Interviewer: The target is a HEAT repeat domain-containing protein from Actinomycetes: MGPRWLTRGRTRPGGRGREVAAVASSWGTTPRASIEAECARRGRAAVVEGCRELLRGGVVDADLVVALAGPSAARWLDPGREDRYWLRVWGARGLLWAWDDVAVPEVRAALSDESWRVREMCLKAVARNGVDDLLEDVLPLRDDAVPRVRSAASRAVAVLTAAQ

The starting design is an 85-residue minibinder: QKKGKKTKKDREFERRIEKIKKKLEKALTTEEGKDEQVYINLAKEVMDILFEVEDEESPQAEAFAISLSNLNQQIAIALAALAAA

Predicted starting complex, target first:
């Protein structure tokens, strides 16, 4: 292995080797499953708080970033990168699957994010989770400059108004 | 349960995933792969498809998500190897 990504775990459990961990091991079998597993490990509230911090433009620990977006995403934690807005995208994506209404203020602000990917992902989270409080914030995005954002906004409006 | 029937959208996802696989193989076997940005761009392409796949409620969506997860892992390995060089 060469790496000690765990042992160190030292002991890791077990003197027996564990090789199953190499393949997709840090991200699970699907991205949704990875987020759900991270909720089981650190608690759903801790995942939600990390996603809120990411949406505010902050950073979180690498284990959470990897759970949200896979091992390649750890590269976006490097300071000074021009594309660190992806951290906000992954914060919104975590809320897609691990929702709590405490995140409404951050999602509301992120519906006006400069990055269209952040706006789109927030709209998906609103639609999937039926976040009625944000209907008035979603409506104008049906005129967004970016076609994918307009599409996501229309789906969110349809969901929020059909639930009436 | 049973695997559902492939849709036109499913065939489009298959094409896009296969294209990324070929780009990654090309990067790993040519001078392009000495540029970190090549792998970062592939990771962004993987995530874009993944976001669209997660919107689908078809039996194929999970299989696509697994394929995309494996590509993300392969890209991470390539990035780590490049950093060690």
């Amino acid at each position: 292995m060469g790496p000690r990504w765990l042992t160190r775990g030292r002991t890791r459990p077990g003197g027996r080797g564990r090789e199953v961990a190499a393949v997709a091991s840090s991200w699970g079998t699907t991205p949704r499953a990875s987020i759900e597993a991270e909720c089981a490990r650190r608690g759903r509230a801790a995942v939600v708080e990390g996603c809120r911090e990411l949406l505010r433009g902050g950073v979180v620990d690498a284990d959470l970033v990897v759970a949200l977006a896979g091992p390649s995403a750890a590269r976006w934690l490097d300071p000074g990168r021009e594309d660190r807005y992806w951290l906000r995208v992954w914060g919104a994506r975590g809320l897609l699957w691990a929702w709590d209404d405490v995140a409404v203020p951050e999602v509301r602000a992120a519906l006006s994010d400069e990055s269209w990917r952040v706006r789109e992902m927030c709209l998906k989270a609103v639609a999937r989770n039926g976040v009625d409080d944000l209907l008035e914030d979603v409506l104008p995005l049906r005129d967004d400059a970016v076609p994918r954002v307009r599409s996501a906004a229309s789906r969110a409006v349809a969901v929020l108004t059909a639930a009436q | 349960q049973k695997k559902g029937k492939k849709t036109k959208k499913d065939r489009e996802f298959e094409r896009r995933i296969e294209k990324i696989k070929k780009k990654l193989e090309k990067a790993l076997t040519t001078e392009e792969g000495k540029d970190e940005q090549v792998y970062i761009n592939l990771a962004k392409e993987v995530m874009d498809i993944l976001f669209e796949v997660e919107d689908e409620e078809s039996p194929q969506a999970e299989a696509f998500a697994i394929s995309l997860s494996n590509l993300n892992q392969q890209i991470a390995i390539a990035l780590a190897a490049l950093a060690a060089a």

How does it sit?

Designer: Structures and outcomes here come from computer prediction, with nothing measured in a lab. The binder's second helix lays I40, K44, M47 and F51 across target W76 and W86, while E36, D48, E52 and E54 pair with target arginines. Its third helix runs past target W27, T30 and the stretch from A69 to S72.

Interviewer: Would N72D, in the third helix, change how strongly it binds?

Designer: Essentially no, by prediction. Binder N72 touches target W27 and G70 and hydrogen-bonds to S72 and the A69 backbone. Aspartate keeps only the bonding to S72, so the rest seems dispensable here.

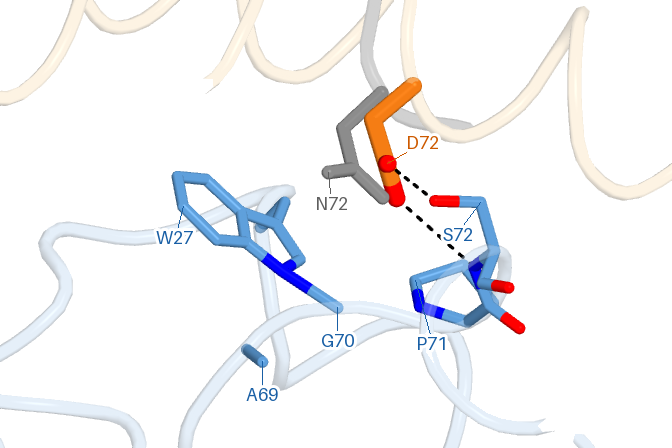
N72D near target W27, A69 and S72, with the old side chain gray, the new one orange and target residues blue. The close-ups each come from a single predicted structure, whose polar contacts are dashed; a bond that most other predictions lack is treated as absent in the text.

Interviewer: Are E36D, F51R and E54Q, together in the second helix, beneficial, detrimental or neutral?

Designer: Predicted to be severely detrimental. Originally, E36 and E54 pair with target R75 and R93, and F51 rests against W86, V89, R93 and M121. The variant has no reliable placement, so its contacts are unknown. An arginine beside target R93 might be repelled, but no mutation can be singled out.

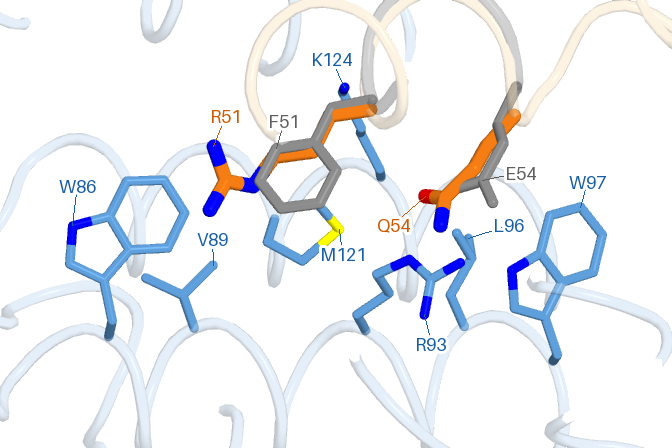
F51R and E54Q laid onto the earlier design's pose, near target W86, R93 and M121.

Interviewer: Would A65I, in the third helix, compromise the hold?

Designer: Unlikely; the predicted hold stays about the same. Alanine and isoleucine both touch target T30, and the extra bulk finds no new partner.

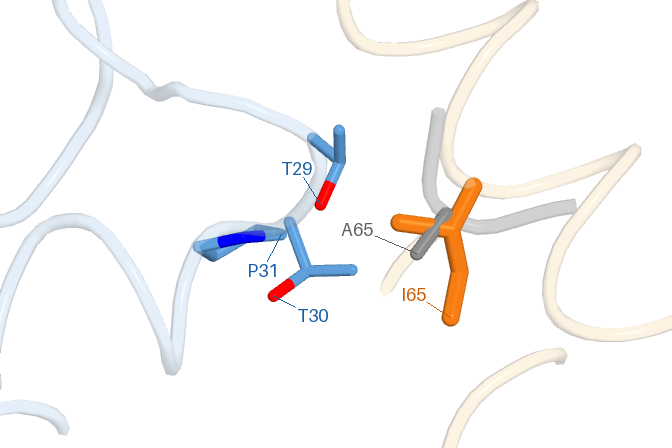
A65I beside target T29, T30 and P31.

Interviewer: Do I40V, E54Q and I75V strengthen or weaken the complex?

Designer: They weaken the modelled complex. Valine at binder position 40 keeps target W76 but loses R81, while valine at 75 still touches S72. Q54 trades the salt bridge to target R93 for a hydrogen bond and meets P31 and W97. Either loss could matter, so the starting design remains the running best.

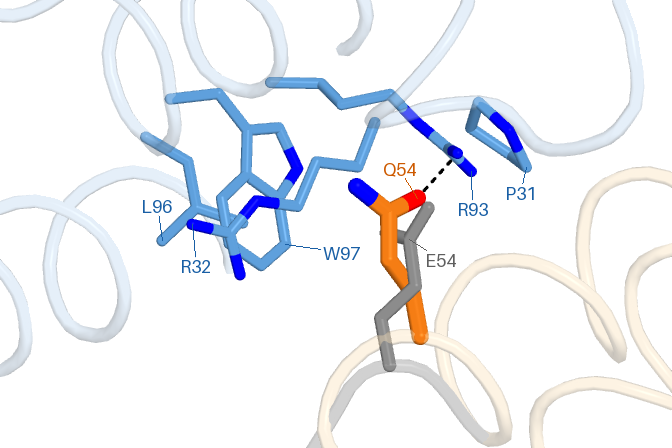
E54Q among target P31, R93 and W97.

Interviewer: Would F51N alone bind any differently from the running best?

Designer: Yes, more strongly in the prediction, and it becomes the running best. Asparagine gives up the ring's contacts with target W86 and V89, keeps M121 and hydrogen-bonds to R93, while its backbone bonds to K124. Binder E57 also pairs with target R128. An uncharged hydrogen-bonding group plausibly suits this partly polar patch.

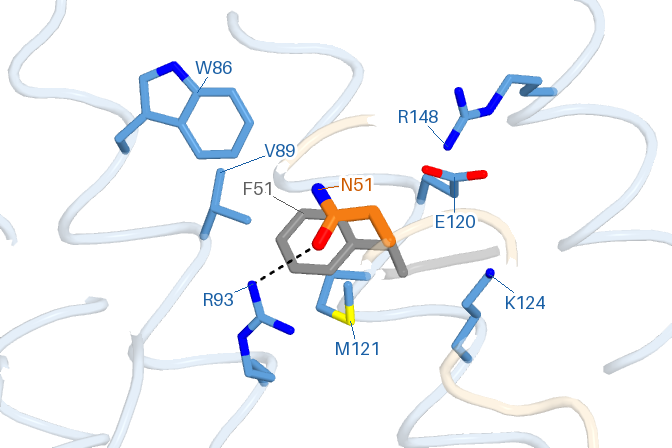
F51N near target R93, M121 and K124.

Interviewer: Which label fits E36A?

Designer: Neutral, as computed. The salt bridge to target R75 disappears, and alanine finds no lasting partner. That charge pair apparently contributes little.

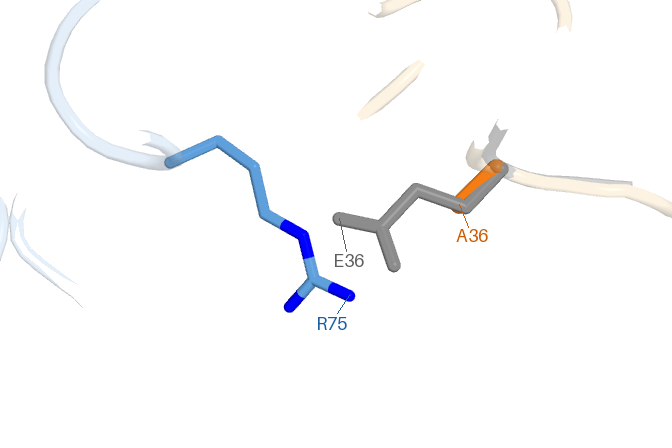
E36A beside target R75.

Interviewer: Would N51Y, S69K and A83D together loosen the grip?

Designer: Probably not; the expected grip is about the same. Y51 swaps asparagine's hydrogen bonds for one to the target L68 backbone and lies against P31, W90, R93 and M121. K69 engages target W27 and G28, which serine only grazes, and D83 pairs with R75 where alanine has no stable contact. The pose shifts and binder E57 loses its salt bridge, so gains and losses may cancel.

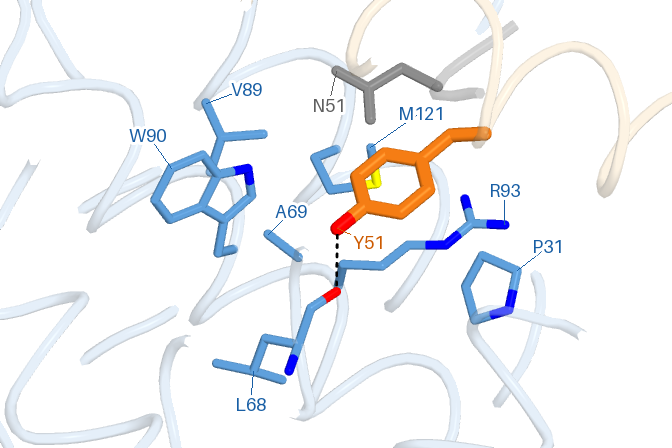
N51Y near target P31, L68, W90 and R93.

Interviewer: Does A43F, in the second helix, strengthen or weaken the complex?

Designer: It strengthens the predicted complex and joins N51 in the running best. Alanine reaches only target W76, whereas phenylalanine spans S72, A73, W76 and W90. The ring probably fills spare room beside the tryptophans, burying hydrophobic surface. Binder D48 also gains a salt bridge to target R148.

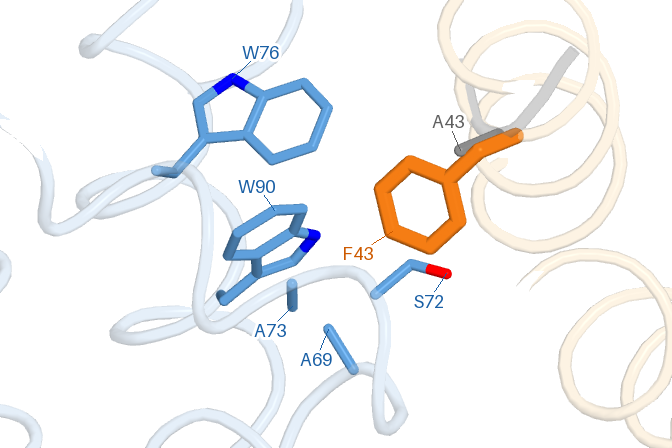
A43F among target S72, A73, W76 and W90.

Interviewer: Would A65M bind differently from that?

Designer: No real difference is predicted. Methionine touches target T30, as alanine and isoleucine do, which suggests that size matters little here.

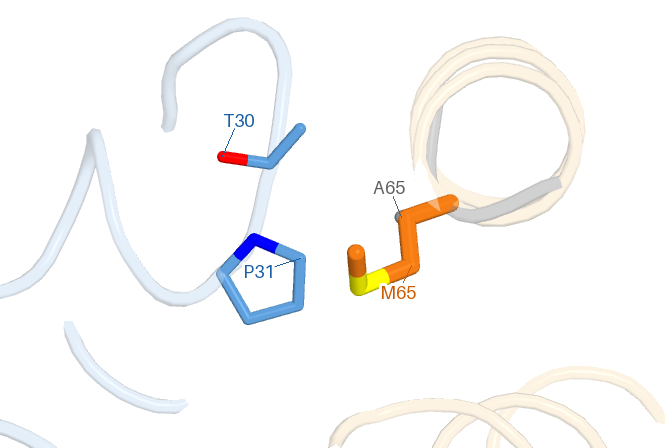
A65M beside target T30 and P31.

Interviewer: Is E56L, in the loop after the second helix, beneficial, detrimental or neutral?

Designer: Neutral in the model. Neither glutamate nor leucine stays in contact with the target, so the lost charge has no partner to miss.

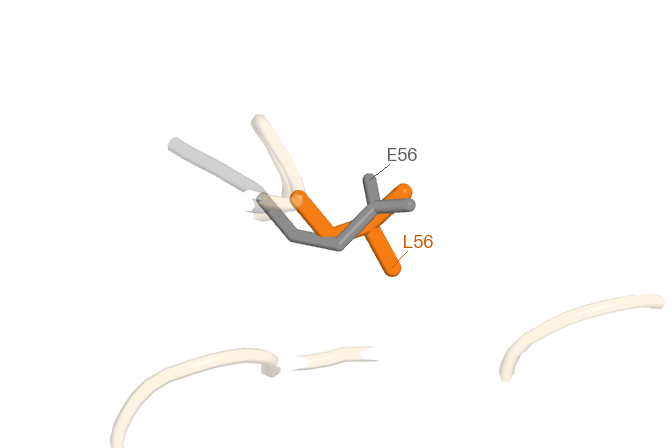
E56L, with no target residue near enough to draw.

Interviewer: Would Q73N, in the third helix, compromise the hold?

Designer: Unlikely; the computed hold is about level. Glutamine only brushes target S26, W27, G28 and P71. Asparagine hydrogen-bonds to S25, but the backbone bond from binder N51 to target K124 goes, perhaps offsetting it.

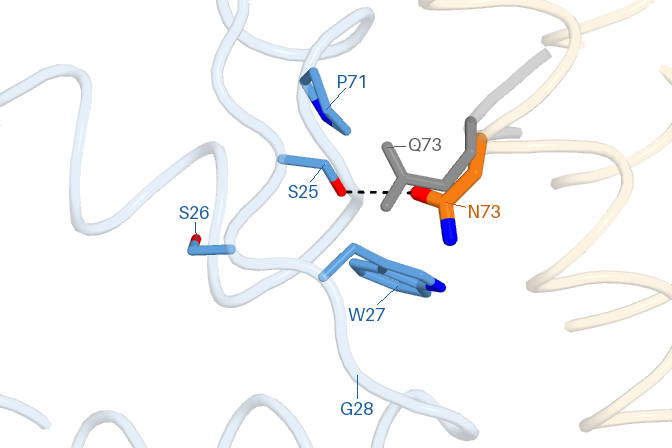
Q73N near target S25, W27 and P71.

Interviewer: Do M47Q, L50F and E56L together strengthen or weaken the complex?

Designer: They strengthen it, by prediction, and all three enter the running best. Like methionine, Q47 lies against target W86 and W90, but it adds hydrogen bonds to W90, R93 and the A69 backbone. F50 touches target W27 and P31, where leucine touches P31 and R93. Binder D55 and E57 also engage target R155. L56 still has no partner and is neutral alone, so the gain probably comes from Q47, F50 or both.

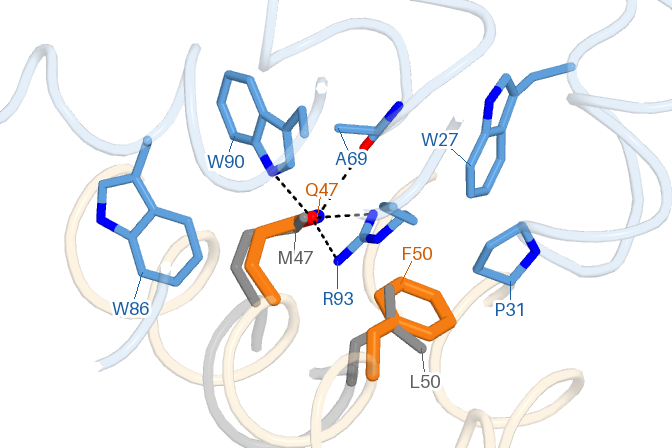
M47Q and L50F among target W27, P31, A69, W86, W90 and R93.

Interviewer: Would I40H bind any differently from the running best?

Designer: Essentially no, in the model. Histidine leans on target W76 as isoleucine does, and preserving that contact may be enough.

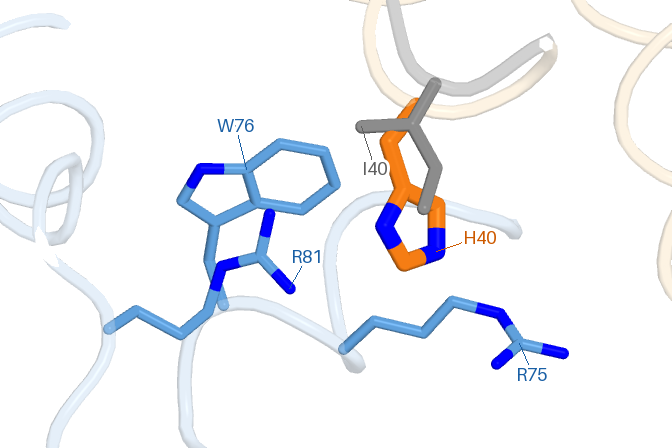
I40H near target R75, W76 and R81.

Interviewer: What label does A76Y, in the third helix, get?

Designer: Predicted neutral. Tyrosine keeps alanine's contact with target P71, reaches W5 and hydrogen-bonds to the L6 backbone, while binder D55 loses its backbone bond to target R155. Reaching toward the target's N-terminus brings no evident benefit.

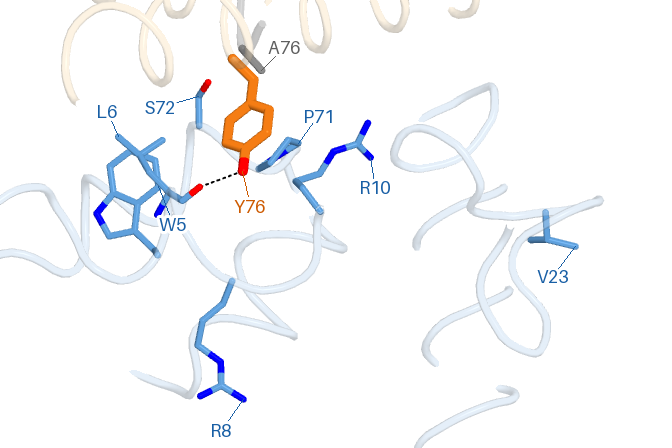
A76Y near target W5, L6 and P71.

Interviewer: Would F43W, E54Y and N72Q together compromise the hold?

Designer: Yes, the predicted hold is weaker. Binder W43 adds target A69 and G70 to phenylalanine's contacts. Y54 spreads onto target P31 and M121, but replaces the R93 salt bridge with a hydrogen bond and stops bonding to W97. Q72 keeps W27 and meets P71, losing the bond to the A69 backbone. Binder Q47, D48 and E52 lose polar contacts too. The larger side chains may disturb the fit, though none can be blamed individually.

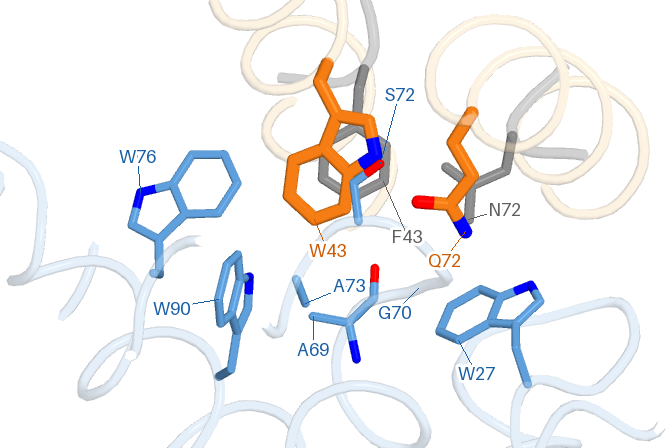
F43W and N72Q near target W27, A69, W76 and W90.

Interviewer: Does E54I strengthen or weaken the complex?

Designer: Neither, according to the prediction. Isoleucine gives up the salt bridge to target R93 and the hydrogen bond to W97, yet nestles against both and L96. Nonpolar contact may compensate, which cautions against blaming that lost salt bridge for the earlier setbacks.

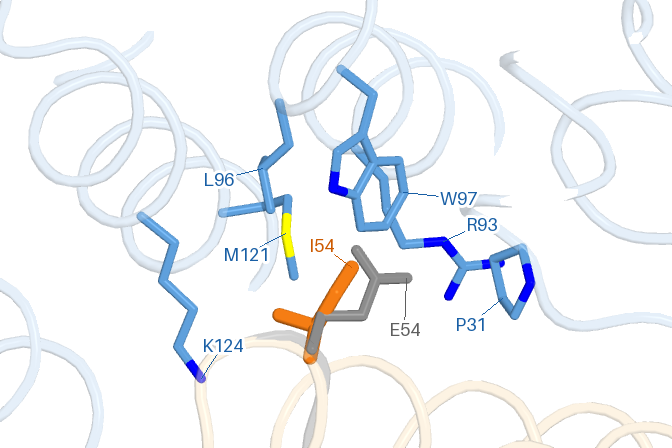
E54I among target R93, L96 and W97.

Interviewer: Which design comes out best overall?

Designer: The one carrying A43F, M47Q, L50F, F51N and E56L. It is predicted to bind far better than the start, with a confidently modelled interface: QKKGKKTKKDREFERRIEKIKKKLEKALTTEEGKDEQVYINLFKEVQDIFNEVEDLESPQAEAFAISLSNLNQQIAIALAALAAA

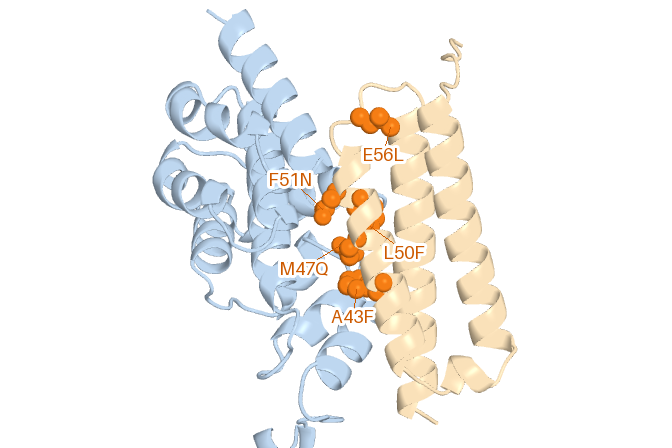
The whole final complex, target pale blue and binder pale orange, with side chains that differ from the start as orange spheres.

Interviewer: So what does this target want from a binder?

Designer: The predictions favor a second helix that combines aromatic packing with uncharged hydrogen-bonding groups. The clearest preferences are phenylalanine at binder position 43, against target W76 and W90, and asparagine at 51, beside R93. Glutamine at 47, bonding to W90 and R93, and phenylalanine at 50, against W27 and P31, are supported as a pair.

Around them, binder K44 pairs with target D83, and acidic D48, E52, D55 and E57 face target R117, K124, R148 and R155, though none of these binder residues is varied. Position 54 accepts glutamate or isoleucine, and 40 accepts isoleucine or histidine. Single mutations at 36, 56, 65, 72, 73 and 76 make little difference.

The predictions argue against the combinations that put arginine at 51, trim 40 and 75 alongside E54Q, or enlarge 43, 54 and 72 at once. Added bulk is best placed where the target's tryptophans seem to leave room for it.